Nanobody design against a benzoate catabolism regulator

The target is the anaerobic benzoate catabolism transcriptional regulator of Enhygromyxa salina, possibly a single domain of the protein. The site is mostly helical, with neighbouring loops, and draws on both ends of the chain.

Target sequence: MDIEERPNWGPSEVELGRHLRQLRLDLSLGEEQVATRSGLQIEVIRALELGQHAADVDTLRSFAQALDMGLGELFTLWERQVLARRWGV

Starting nanobody (VHH): QVQLQESGGGLVQAGGSLRLSCKASGITLSLYSVTWYRQAPGKERELVALIALLGETYTVDSVKGRFTISRDNVQNTVYLEMNNLKPEDTAVYYCNALDILRLRDYWGQGTQVTVSS

Structure prediction before any mutation:
Amino acid sequence: MDIEERPNWGPSEVELGRHLRQLRLDLSLGEEQVATRSGLQIEVIRALELGQHAADVDTLRSFAQALDMGLGELFTLWERQVLARRWGV
Amino acid sequence: QVQLQESGGGLVQAGGSLRLSCKASGITLSLYSVTWYRQAPGKERELVALIALLGETYTVDSVKGRFTISRDNVQNTVYLEMNNLKPEDTAVYYCNALDILRLRDYWGQGTQVTVSS
Repeated sequence: MDIEERPNWGPSEVELGRHLRQLRLDLSLGEEQVATRSGLQIEVIRALELGQHAADVDTLRSFAQALDMGLGELFTLWERQVLARRWGV
Repeated sequence: QVQLQESGGGLVQAGGSLRLSCKASGITLSLYSVTWYRQAPGKERELVALIALLGETYTVDSVKGRFTISRDNVQNTVYLEMNNLKPEDTAVYYCNALDILRLRDYWGQGTQVTVSS
């Protein structure tokens, strides 16, 4: 019997990327708008959302700022998603 | 090398109190979501309390008002203060530190809490 309550997730970068994409879509923002606001190339935006990037703090901060949030807010929303999937909280 | 070490467990009479500690080495706990679990014999491991990366806390209803999770960043330690203990709180208590970006976690070895009636 499996006594651990971990969710069965795919690679972490893919899961984070899916979350970032959903945040953008929830705000009705296009990829071009996020690229313009963040100063990131649109290819970087697409790679982040597909989980095809090496996540670094500066890139994530720039993405968050394009959504009008700080990096801390981004991590809090992501942490909430992770915890909800793991424990229903 | 990452290590989480629980301590503070033991035998206590119903109504008593214990404080569990989860001390980390090899990682900085303030960069992790930290959770206490417990597992009683013949039961599944269950969530007890967590402290989120930015300090927000949650406790399950069965221990709400009796258990408090806290973090001391200077000591690199997370605590579980357990008051008004009941026999049904008897379990091995484990801490878990989760890196929310890598989705990797670390487990301690567990500490036994036994509450006699």

All structures are computed, and each substitution's effect is inferred from the modelled interface rather than measured. Numbering runs sequentially along each chain, not by an antibody scheme. Every step alters one nanobody residue in the reference, the best design so far.

Step 1. p.Leu98Phe puts an aromatic ring into CDR3. The starting design has no reliable placement on the target, so Leu98 has no assignable partners. Computed binding goes down. The variant also lacks a dependable pose, leaving no contacts to explain the loss.

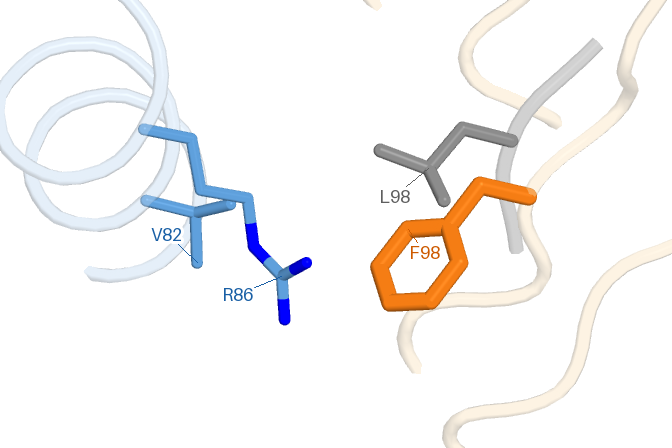
Close-up of p.Leu98Phe with target Val82 and Arg86, showing the old side chain in gray, the new one in orange and target residues in blue. In every panel, a dashed line is a polar contact in that particular model; only those that persist from model to model count as bonds in the text.

Step 2. p.Leu103Ile moves the branch point of a CDR3 side chain whose partners are likewise undefined. The result is a predicted loss. The nanobody's placement stays uncertain, so no structural reason can be given.

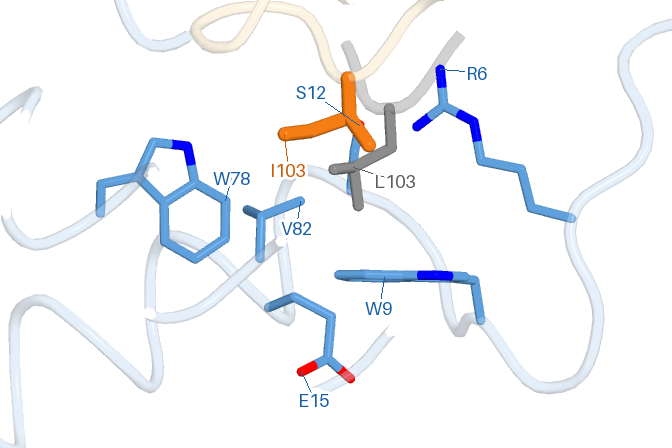
p.Leu103Ile with target Trp9, Ser12 and Glu15.

Step 3. p.Ser33Pro replaces a CDR1 serine that has no established contacts. Predicted affinity increases sharply, and this variant becomes the reference. A credible pose emerges, with Pro33 against target Glu79 and Leu83. Proline restricts the backbone and offers a compact nonpolar ring, which may shape CDR1 to fit the helix.

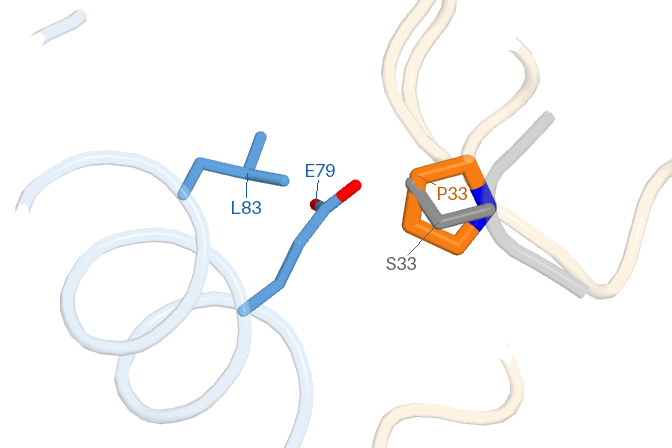
p.Ser33Pro with target Glu79 and Leu83.

Step 4. p.Leu98Phe is tried again, now alongside Pro33, where Leu98 rests on target Trp87. There is a predicted gain, and the reference now carries both substitutions. Phe98 keeps Trp87 and reaches target Val82 and Arg86, although nanobody Pro33 leaves Glu79 and nanobody Leu103 leaves Val82. The broader ring probably covers this surface better. The contrast with step 1 suggests that it helps only once the nanobody is seated.

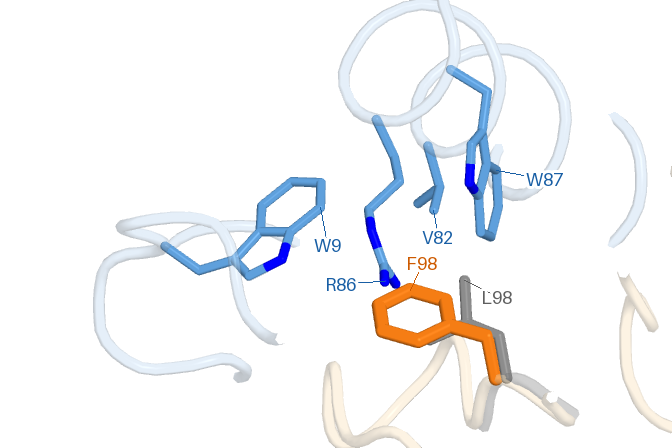
p.Leu98Phe with target Val82, Arg86 and Trp87.

Step 5. p.Leu50Tyr enlarges a CDR2 residue that lies against target Leu83 and Trp87. Computed binding falls steeply. The model no longer places the nanobody reliably, perhaps because this hydrophobic spot lacks room for a ring and its hydroxyl.

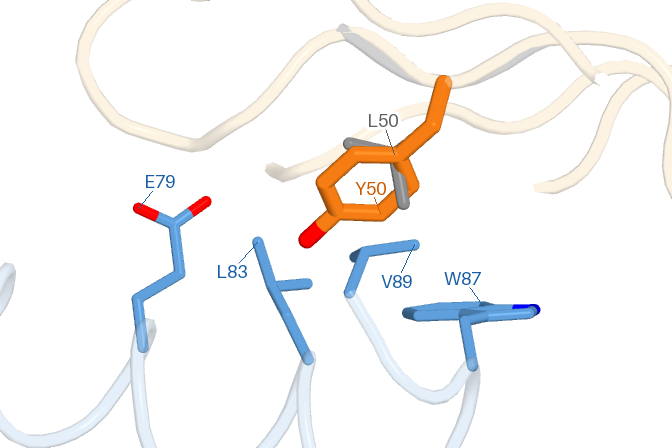
p.Leu50Tyr overlaid on the reference pose, with target Leu83 and Trp87.

Step 6. p.Leu54Tyr changes the CDR2 residue touching target Thr76. Predicted affinity decreases. Tyr54 retains Thr76 and adds a hydrogen bond to the backbone of target Gly72, so the contacts do not account for the loss. An extra hydrogen bond need not improve a design.

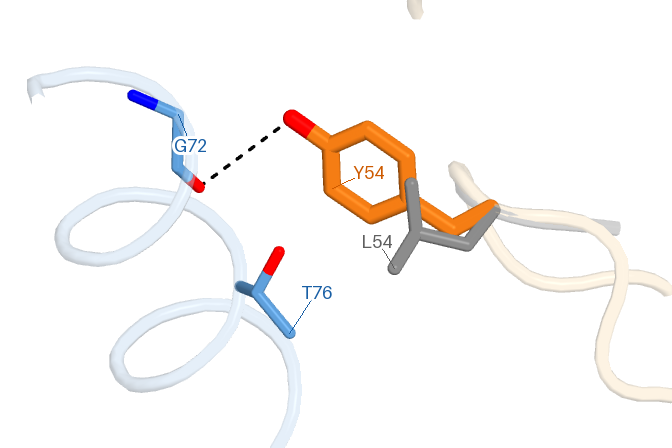
p.Leu54Tyr with target Gly72 and Thr76.

Step 7. p.Leu101Arg introduces a charge in CDR3, where Leu101 contacts target Phe75 and hydrogen-bonds through its backbone to target Ser12. A large predicted loss follows. The pose becomes unreliable, plausibly because a long, charged side chain is poorly accommodated against the nonpolar Phe75.

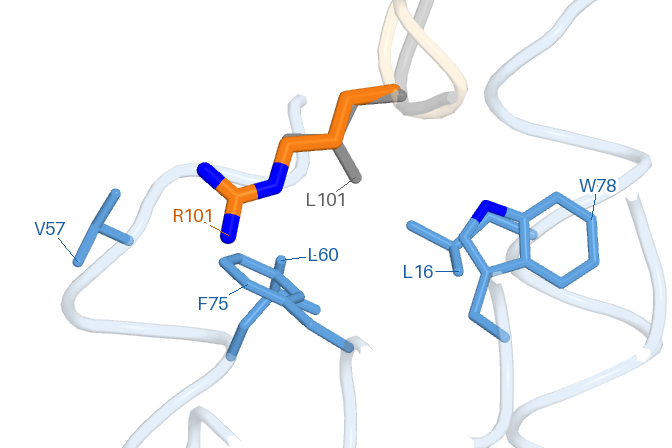
p.Leu101Arg overlaid on the reference pose, with target Leu16, Leu60, Phe75 and Trp78.

Step 8. p.Asp105Arg reverses the charge of a CDR3 residue that forms a salt bridge with target Arg86. Computed binding drops heavily, and no trustworthy pose remains. The likely cause is that an attractive pair gives way to two positive charges facing each other.

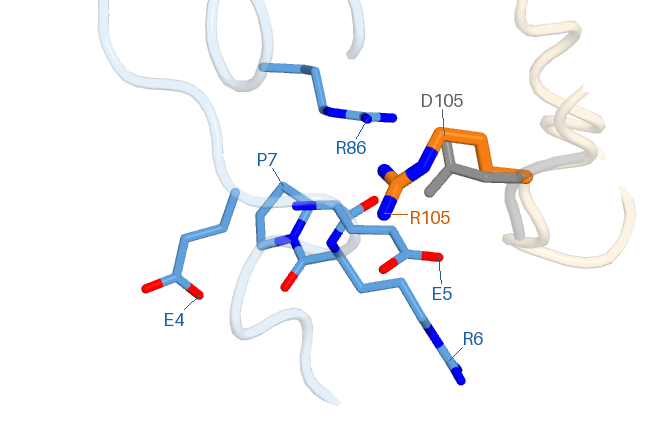
p.Asp105Arg overlaid on the reference pose, with target Arg6 and Arg86.

Step 9. p.Thr35Tyr swaps a small CDR1 residue, in contact with target Trp87, for a large aromatic one. Predicted affinity decreases greatly. The nanobody loses its defined placement, which suggests that tyrosine takes up space the tryptophan needs.

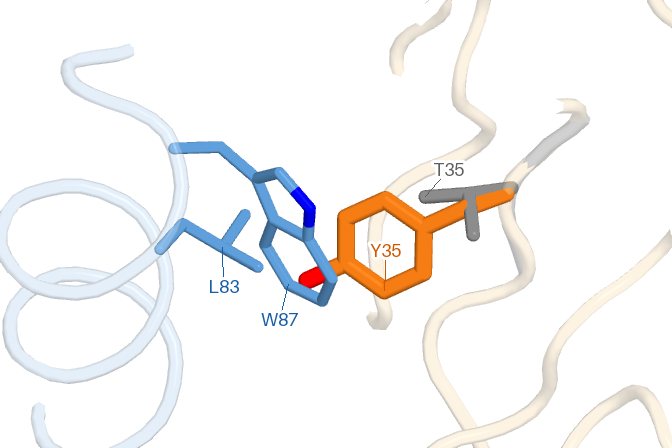
p.Thr35Tyr overlaid on the reference pose, with target Leu83 and Trp87.

Step 10. p.Leu103Val shortens the CDR3 side chain that sits against target Trp9, Ser12 and Glu15. The predicted loss is large. Val103 keeps only Ser12, and nanobody Pro33 parts from target Leu83. Valine's shorter reach, or its branching next to the backbone, may spoil the fit.

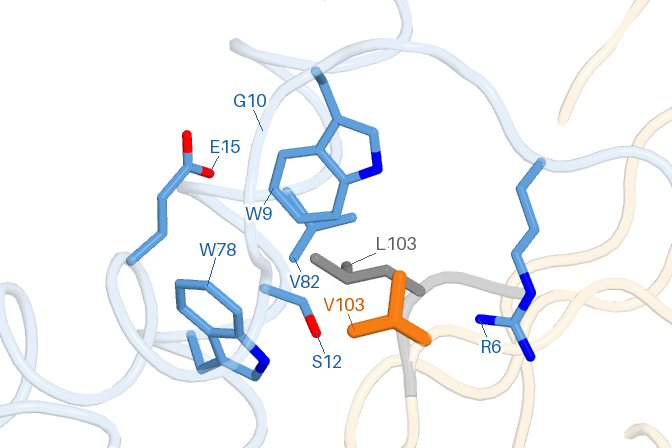
p.Leu103Val with target Trp9, Ser12 and Glu15.

Step 11. p.Leu103Ile returns in the current reference, preserving the size of the leucine that meets target Trp9, Ser12 and Glu15. Computed binding goes far down. Ile103 retains Trp9 and Ser12, drops Glu15, and gains packing and a backbone hydrogen bond with target Arg6. These contacts hardly explain so large a loss, but isoleucine shares valine's beta-branching, which may be unsuitable here.

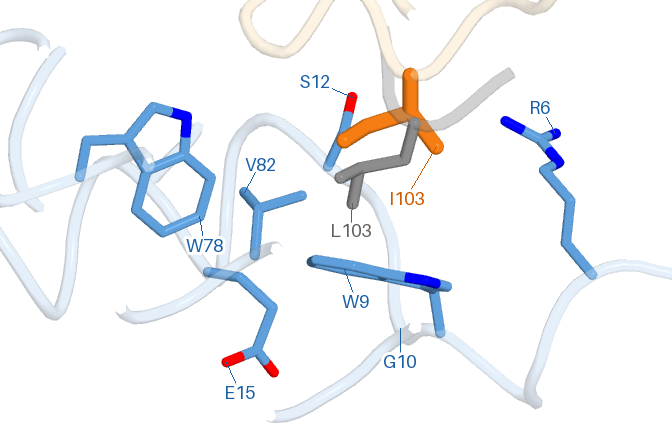
p.Leu103Ile with target Arg6, Trp9, Ser12 and Glu15.

Step 12. p.Leu103Asn sets a polar amide in place of the same leucine, beside target Trp9, Ser12 and Glu15. Predicted affinity decreases, though less than with valine or isoleucine. Asn103 touches only Ser12 and the pose shifts: nanobody Pro33 trades target Leu83 for Trp87, while nanobody Leu101 picks up target Leu60. Asparagine branches at the same carbon as leucine, so shape may matter more than hydrophobicity, though the shift clouds that inference.

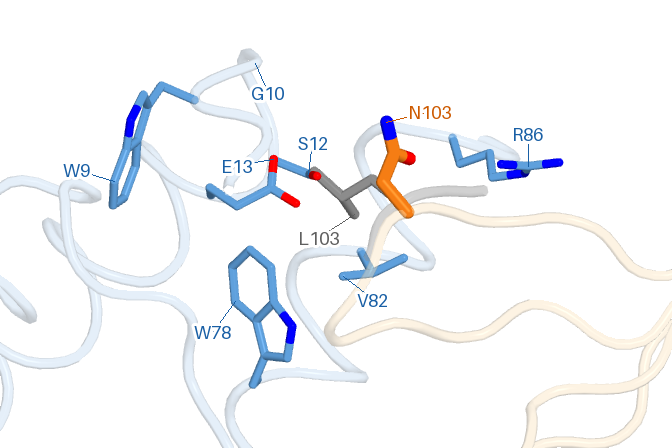
p.Leu103Asn with target Trp9, Ser12 and Trp78.

Step 13. p.Leu50Pro revisits the CDR2 leucine that covers target Leu83 and Trp87. The outcome is a severe predicted loss. No convincing pose survives, possibly because proline removes packing and distorts the backbone. Together with step 5, this points to a need for leucine's size and shape.

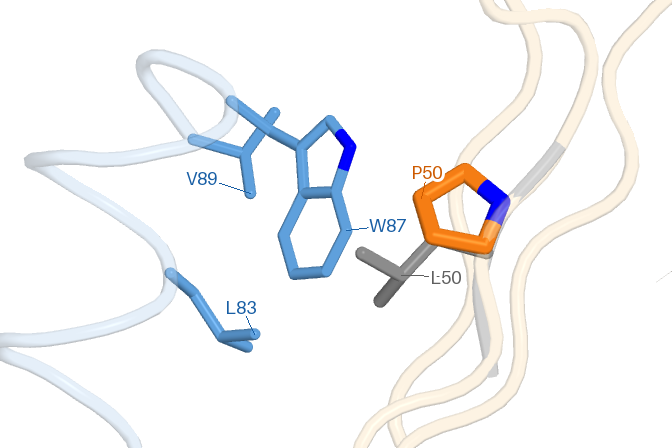
p.Leu50Pro overlaid on the reference pose, with target Leu83 and Trp87.

Step 14. p.Pro33Arg exchanges the CDR1 proline on target Leu83 for a long, flexible cation. Computed binding goes down sharply. The placement is uncertain again, as it is with serine, supporting the idea that proline's rigidity or nonpolar ring helps seat the nanobody.

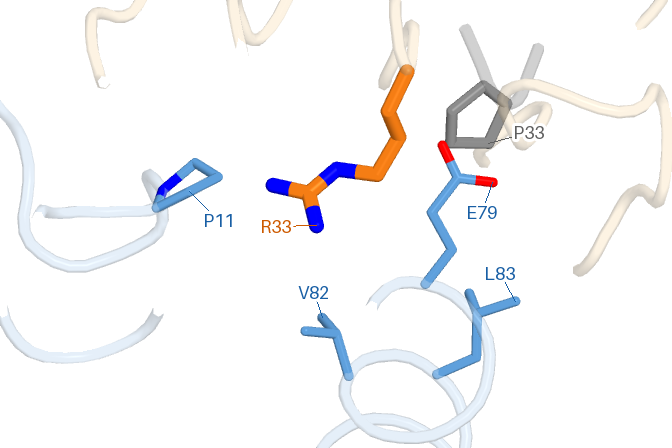
p.Pro33Arg with target Glu79 and Leu83.

Step 15. p.Thr35Asp makes the small CDR1 residue against target Trp87 acidic. This brings a large predicted loss. The model cannot settle on a pose, perhaps because burying a carboxylate against the indole is costly. With step 9, it suggests the position needs to be both small and uncharged.

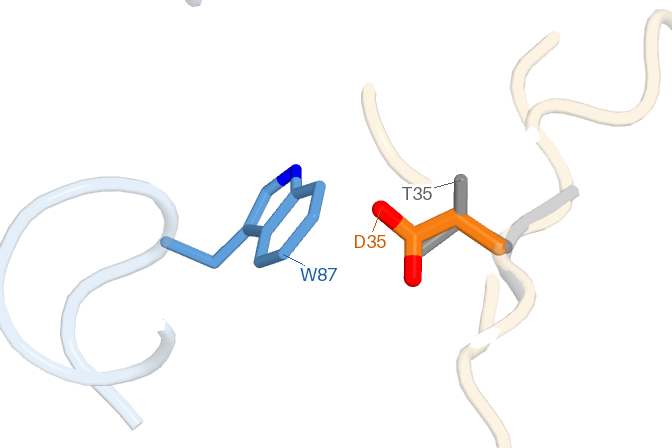
p.Thr35Asp overlaid on the reference pose, with target Trp87.

Step 16. p.Tyr58Phe removes the hydroxyl from a CDR2 residue that leans on target Val89. Predicted affinity is essentially unchanged, and the reference keeps tyrosine. Phe58 still contacts Val89, and a backbone hydrogen bond appears between nanobody Arg45 and target Ile3. The hydroxyl seems dispensable.

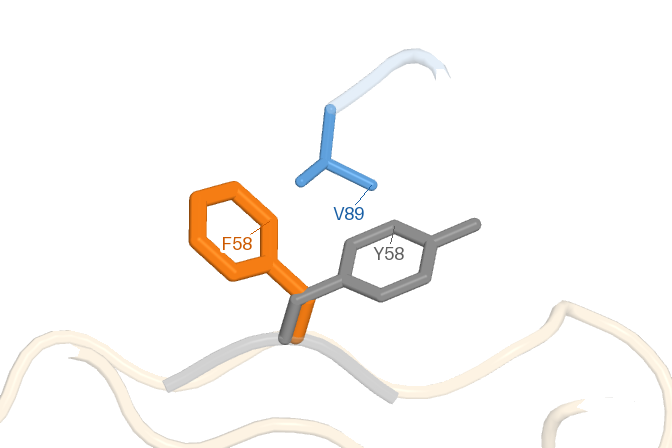
p.Tyr58Phe with target Val89.

The best design is the one from step 4, carrying p.Ser33Pro and p.Leu98Phe. Its predicted binding is far better than the start's, although its interface is modelled with only moderate confidence.

Final nanobody: QVQLQESGGGLVQAGGSLRLSCKASGITLSLYPVTWYRQAPGKERELVALIALLGETYTVDSVKGRFTISRDNVQNTVYLEMNNLKPEDTAVYYCNAFDILRLRDYWGQGTQVTVSS

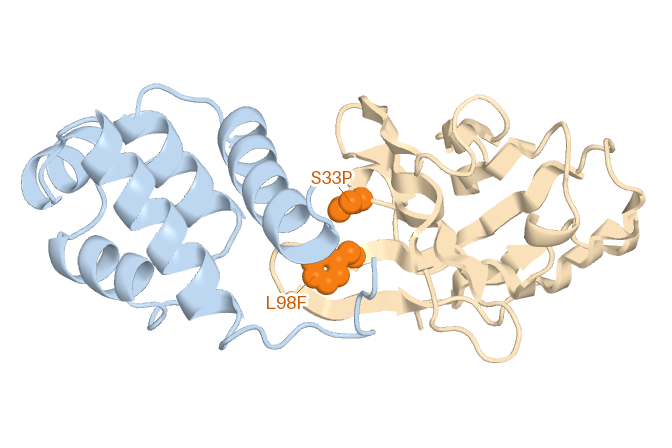
The final complex, with the target in pale blue, the nanobody in pale orange and side chains that differ from the start as orange spheres.

The predictions favor close, largely nonpolar packing along the target helix bearing Val82, Leu83, Arg86 and Trp87. On the nanobody, that means a rigid Pro33, an aromatic Phe98 alongside it, an aliphatic Leu50 and a small, neutral Thr35, with acidic Asp105 paired to target Arg86. Elsewhere they favor nanobody Leu101 against target Phe75, Leu103 against target Trp9, Ser12 and Glu15, and Leu54 against target Thr76. Either tyrosine or phenylalanine serves at nanobody position 58.

Other modelled contacts remain untested: nanobody Tyr37 and Leu47 with target Trp87, Leu53 with target Glu79, Ile100 with target Trp78, Glu79 and Val82, and Trp107 with target Glu5.

On the nanobody, the predictions argue against tyrosine at 35, 50 or 54, arginine at 33, 101 or 105, aspartate at 35 and proline at 50. At 103 they disfavor asparagine and, more strongly, the beta-branched valine and isoleucine.